# Mutational Analysis of a Minibinder Against Immunity Protein 22

The target is Immunity protein 22 from *Myroides*.

Target sequence: MEKIHVWIGTFSGTEEEFNAYFEIDKKRVELGIGGSQFDRDIGINWYDDDHIGVYWTSDHNLLRHVVDEVIGSKETLEEIYKDCLSKGLVSANAMIYYFDDDIDVVSDNSLSLGLFYIGKYEL

Starting binder sequence: NDDDDREDYIPDPELNRIEAAGAKAFRDRFGGGDARPAFVVFVRVLRALMRPLRRLRRRLRRLRQ

The predicted pose of the binder on its target:
């Protein structure tokens, strides 16, 4: 069964800076040290662009609206929302989800982008 | 564009929006009950349909740079 990892939070930079976080450097991939900053933050070499989804907006947004951008079932989105509240999140402007059963994410830390790891969920 | 050494792909925000809209539409129609197995199949089909579009758009983005 496929599971998704979800990160949510606030990134105050520009859209260009948000996009740069995911850019792949093929020389780093060849060296096995992580092609993008996203890869390096989550401990993989090269994320699959068919497995990732991102959301960023320059406007303020309700947490519920950011959670709704995840491609999860209704039950899963409610779990994500409750987990966000339990971590003290009340609003957000950015979200990343990633499908991979093999990555291990440290629950106390998050991406250098400033998003918190919320959890791993079934669709 | 002046950055010829940059990797050619990043997540595609337009296609991400389309996928999110599809998932929202499915949740609105079939949310609740035993809908999760059907949702999983739907997402798998949606992602499979989007994969060649992501690859094509990535290739076109490289050619434009």
């Amino acid at each position: 069964m496929e599971k998704i990892h979800v990160w949510i939070g606030t990134f105050s930079g520009t859209e260009e800076e948000f996009n740069a976080y995911f850019e792949i450097d093929k020389k780093r991939v060849e060296l096995g040290i992580g092609g993008s900053q996203f890869d390096r933050d989550i401990g993989i070499n090269w994320y699959d662009d068919d497995h990732i989804g991102v959301y960023w907006t320059s406007d303020h947004n309700l947490l519920r609206h950011v959670v709704d951008e995840v491609i999860g079932s209704k039950e899963t989105l409610e779990e994500i929302y409750k987990d966000c509240l339990s971590k003290g999140l009340v609003s957000a402007n950015a979200m990343i989800y990633y499908f991979d059963d093999d990555i291990d994410v440290v629950s106390d830390n998050s991406l250098s982008l400033g998003l918190f790891y919320i959890g791993k969920y079934e669709l | 564009n002046d950055d010829d050494d940059r990797e050619d792909y990043i997540p595609d925000p337009e296609l991400n929006r389309i996928e999110a809209a599809g998932a929202k539409a499915f949740r609105d129609r079939f949310g609740g009950g035993d809908a999760r197995p059907a949702f999983v199949v739907f997402v798998r089909v949606l992602r499979a349909l989007m994969r060649p579009l992501r690859r094509l758009r990535r290739r076109l983005r490289r050619l434009r740079q």

All structures and binding outcomes here are computed rather than measured.

## 1. E7L+N16E

Binder E7, in helix 1, forms a salt bridge with target K26, while N16, in helix 2, grazes the target strand I52–V54. Prediction places E7L+N16E far below the incumbent, here the starting design. The variant has no reliable bound pose, and this comparison cannot separate the two mutations.

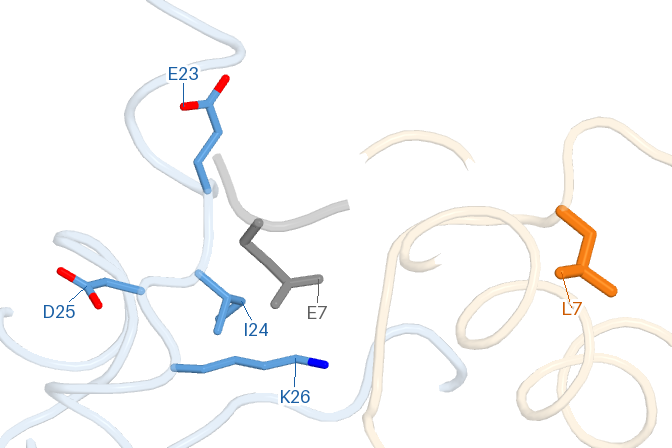
E7L overlaid on the earlier pose near target E23–K26, with the old side chain gray, the new one orange and target residues blue. Each close-up shows one of several predicted models, with close polar atoms joined by dashes; the description keeps to bonds found in a majority of the models.

## 2. F39T

Binder F39, in helix 3, lies against the target loop I71–S73. With F39T, predicted affinity falls sharply, and no dependable pose emerges. The small, polar threonine probably cannot replace the broad surface of the ring.

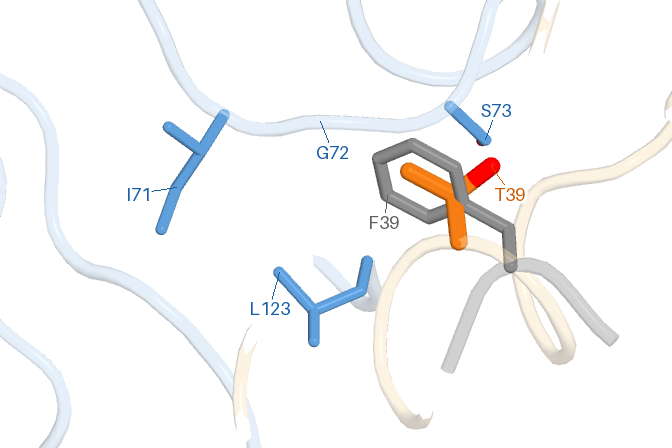
F39T overlaid on the earlier pose, with target I71, G72, S73 and L123.

## 3. E7L

E7L alone removes the binder carboxylate that pairs with target K26. The variant is predicted to bind about as before and is not retained. L7 finds no stable partner, so the salt bridge appears dispensable. By inference, N16E drives the loss in the first variant.

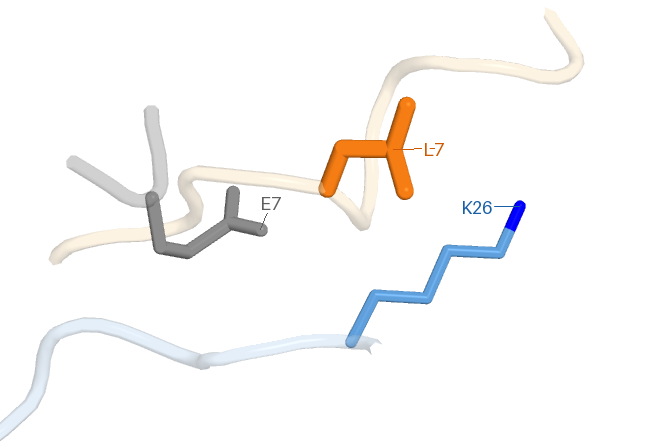
E7L beside target K26, with the old binder overlaid on the new pose.

## 4. E7P+I10P

Prolines replace binder E7, the partner of target K26, and loop residue I10, which rests on target N19 and E23. Under E7P+I10P, modelled affinity hardly moves, and the incumbent stays. P7 meets target Y47 and D49, while P10 keeps only N19. This segment seems to tolerate rearranged contacts.

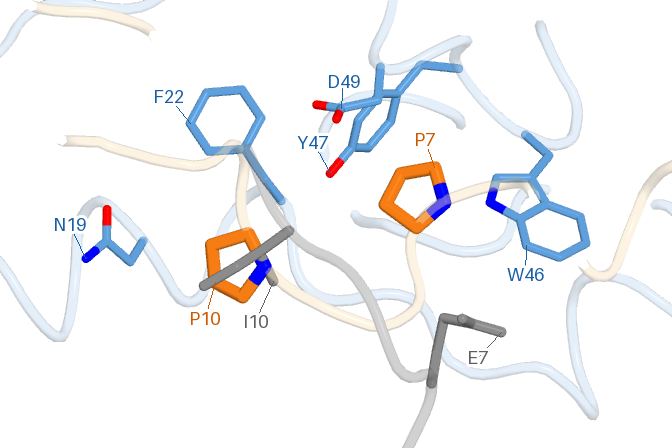
E7P+I10P near target N19, Y47 and D49, with the old binder overlaid on the new pose.

## 5. F39Y

F39Y adds a hydroxyl to the binder ring covering target I71–S73. Given this mutation, the binder is expected to bind worse. Y39 hydrogen-bonds to the backbone of target G72 but loses I71. Together with the threonine result, this suggests that nonpolar packing matters more here than an added polar bond.

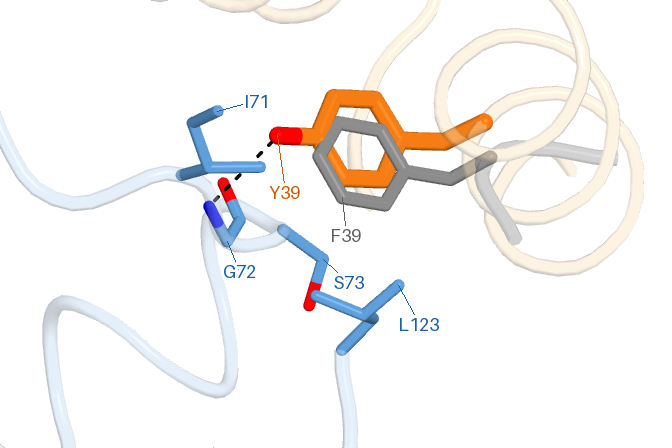
F39Y with target I71, G72, S73 and L123.

## 6. E19M

Binder E19, in helix 2, hydrogen-bonds to target Y97. With E19M, recognition is predicted to improve, and the variant becomes the incumbent. M19 trades that bond for contact with target I71, whose hydrophobic side chain plausibly suits a flexible, nonpolar neighbour. Shifts elsewhere may also matter: binder R54 gains contacts with target D49, while binder R36 loses its hydrogen bond to target S73.

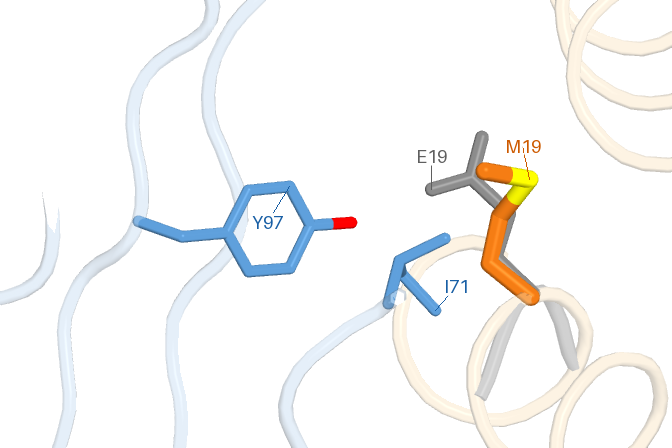
E19M with target I71 and Y97.

## 7. K24R

Binder K24, in helix 2, touches target D68 and pairs with E69. Computation places K24R level with the incumbent, and it is not adopted. R24 keeps the salt bridge but not the D68 contact, suggesting that either positive side chain serves.

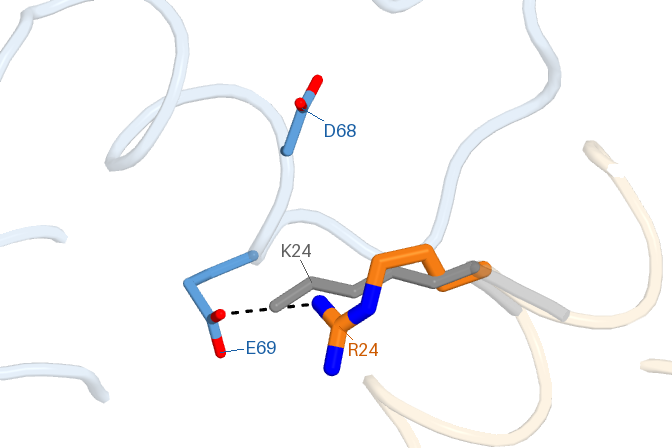
K24R with target D68 and E69.

## 8. R54I+R58K

In helix 3, binder R54 bonds to the backbone of target D49 and pairs with D50, while binder R58 pairs with target D49. For R54I+R58K, predicted affinity decreases. K58 preserves its salt bridge, but I54 merely rests against target D50, which also loses its bridge to binder R55. Poorer charge pairing is a likely cause, though neither mutation is isolated.

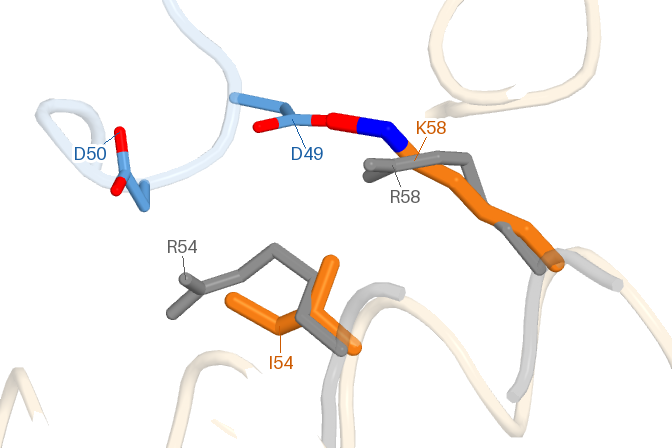
R54I+R58K with target D49 and D50.

## 9. Y9H+R36G

Binder loop residue Y9 contacts target Y47 and D49. Binder R36, in helix 3, pairs with target E75 and hydrogen-bonds to T76 and the L123 backbone. Carrying Y9H+R36G, the binder is predicted to bind less readily. H9 touches target W46 and D49 and bonds to the Y47 backbone, whereas G36 has no lasting contact. Losing the arginine's polar network may explain the decline, but Y9H could contribute.

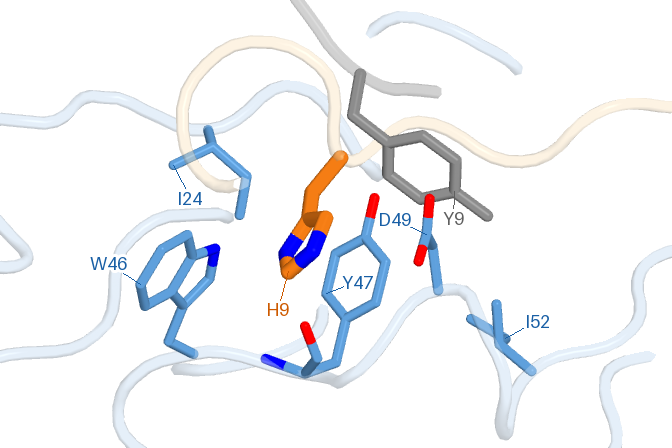
Y9H with target W46, Y47 and D49.

## 10. R36E+R44Q

This variant reverses the charge of binder R36, the partner of target E75, and neutralizes R44, a helix 3 residue with no consistent contact. Under R36E+R44Q, computed affinity drops steeply. E36 lies close to target E75, and Q44 only brushes target E2 and L123. Repulsion between carboxylates is a plausible cause, although the mutations are not tested separately.

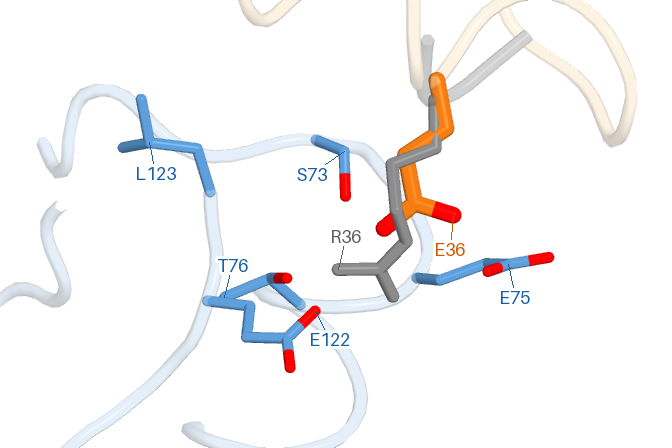
R36E with target E75, T76, E122 and L123.

## 11. G31D

Binder G31 sits in a loop, just within reach of target K74. Given G31D, the binder is expected to bind much the same, and the incumbent stands. D31 remains in marginal contact and forms no salt bridge, so a nearby opposite charge seems insufficient by itself.

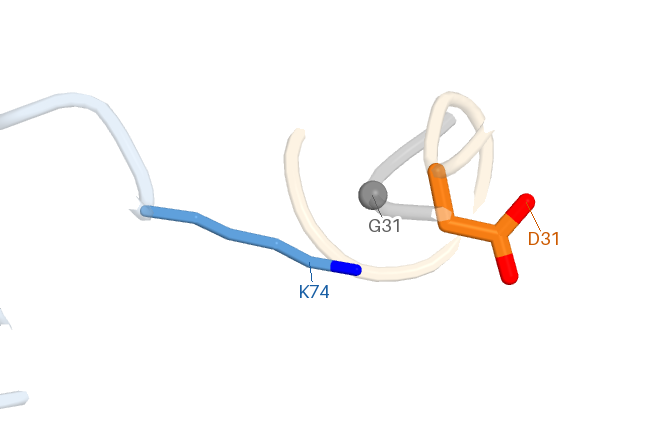
G31D with target K74.

## 12. D3A+I10R

Binder D3, in helix 1, has no regular partner, while I10 lies against target N19 and E23. With D3A+I10R, predicted recognition improves, and both mutations join E19M in the incumbent. A3 stays uninvolved, R10 only skims target Y47 and D49, and the backbone of binder Y9 gains a hydrogen bond to target Y47. The mutated residues' contacts explain little. Both changes make the binder more positive, which may suit this acidic target.

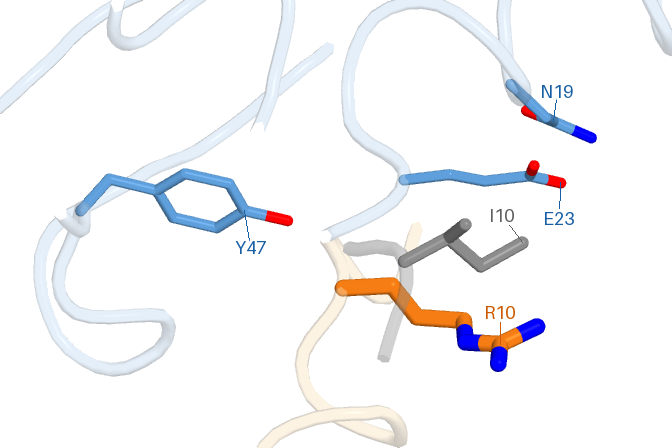
I10R with target N19, E23 and Y47.

## 13. N1S+R36W

The binder's terminal N1 makes no persistent contact, while R36 now engages target T76, E122 and the L123 backbone. Prediction ranks N1S+R36W far below the incumbent. No trustworthy pose is found. Bulky, uncharged tryptophan probably cannot reproduce the arginine's network. Every variant that replaces R36 fares worse, although each carries a second mutation.

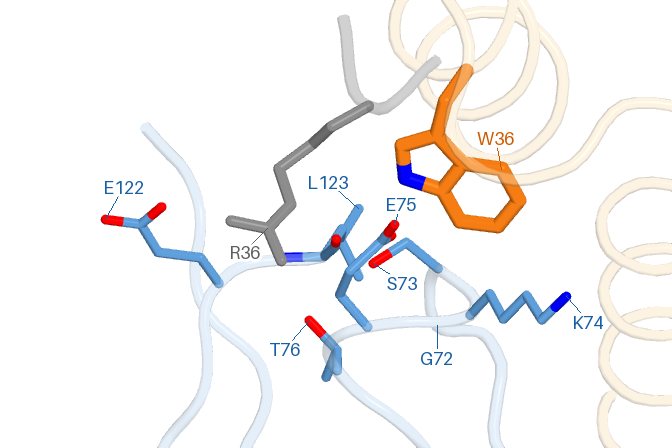
R36W overlaid on the earlier pose, with target G72–T76, E122 and L123.

## 14. R54Q

Binder R54 holds the backbone of target D49 and forms a salt bridge with D50. With R54Q, modelled affinity decreases. Q54 preserves the backbone hydrogen bond but loses target D50. This single mutation suggests that arginine's charge or reach matters here, consistent with the earlier isoleucine variant.

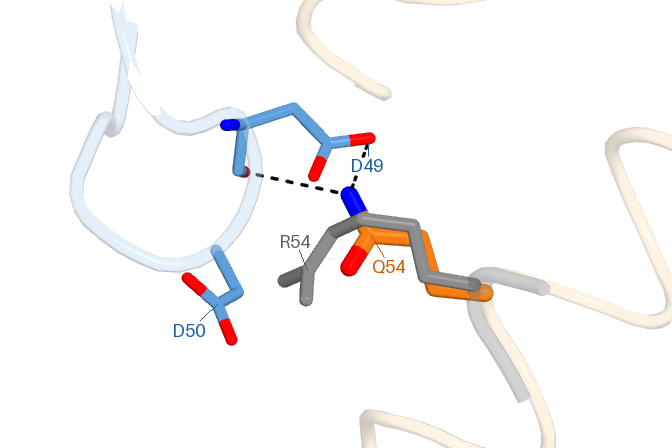
R54Q with target D49 and D50.

## 15. E7L

Binder E7 pairs with target K26 in the present incumbent too. Carrying E7L, this design is predicted to bind about as before, and E7 stays. This time L7 nestles against target K26 and W46, but neither packing nor charge pairing appears decisive at this position.

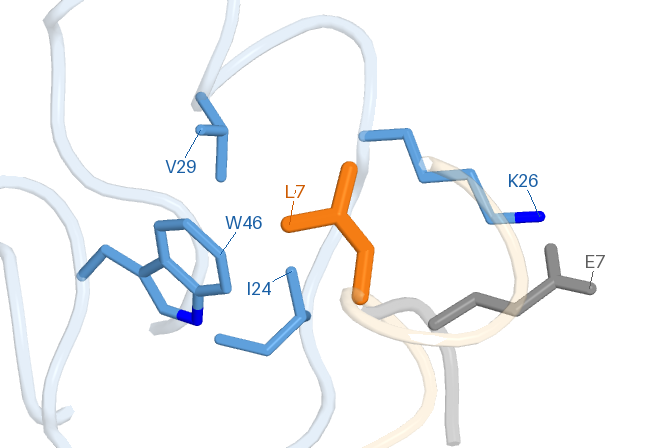
E7L with target I24, K26, V29 and W46.

## 16. N16D

Binder N16 now rests on target G53 and hydrogen-bonds to the V54 backbone. Under N16D, predicted affinity rises, and the mutation is kept. D16 makes the same contacts, so these do not explain the gain. Aspartate may accept a stronger hydrogen bond from the backbone. Glutamate has the same charge yet is implicated in a large loss on the starting design, perhaps because its longer side chain fits poorly against the strand.

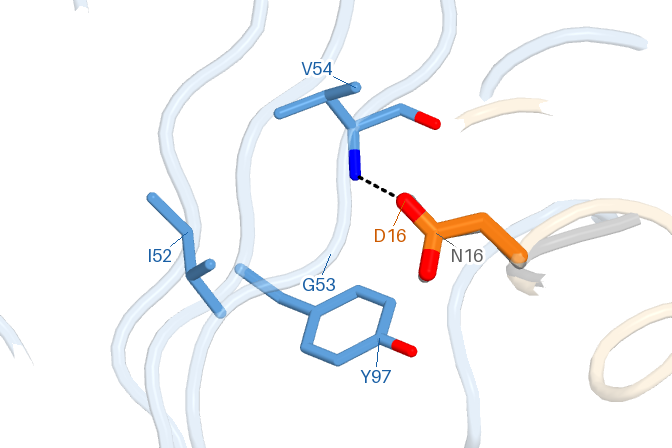
N16D with target I52, G53, V54 and Y97.

## The final design and what the target favors

The best design carries D3A+I10R+N16D+E19M. It is predicted to bind far better than the starting design, with a confidently modelled interface.

Final binder sequence: NDADDREDYRPDPELDRIMAAGAKAFRDRFGGGDARPAFVVFVRVLRALMRPLRRLRRRLRRLRQ

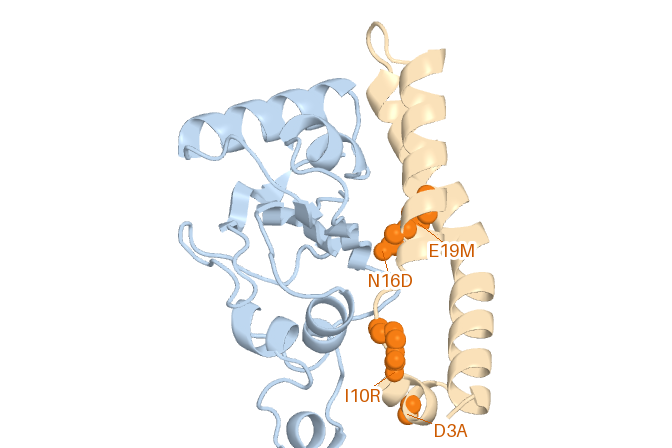
The final complex, with the target pale blue, the binder pale orange and side chains that differ from the start as orange spheres.

The predictions favor a nonpolar centre, with binder M19, F39, V40 and V43 covering target I71 and L123. Phenylalanine is preferred at 39, and methionine over glutamate at 19. Nearby, a short hydrogen-bond acceptor at binder position 16, preferably aspartate, suits the backbone of target V54. Binder Y9 and P11 extend the interface over the region around target Y47.

Around this centre, the predictions favor positive side chains: binder R36 near target T76 and E122, and binder R51, R54, R55 and R58 along target D49 and D50. Binder R17, R27 and R47 add polar contacts, though no variant tests them. Binder positions 7, 24 and 31 tolerate the substitutions tried.

The changes to avoid are threonine or tyrosine at binder position 39, loss of the positive charge at 54 and, on less direct evidence, glutamate at 16 or replacement of R36.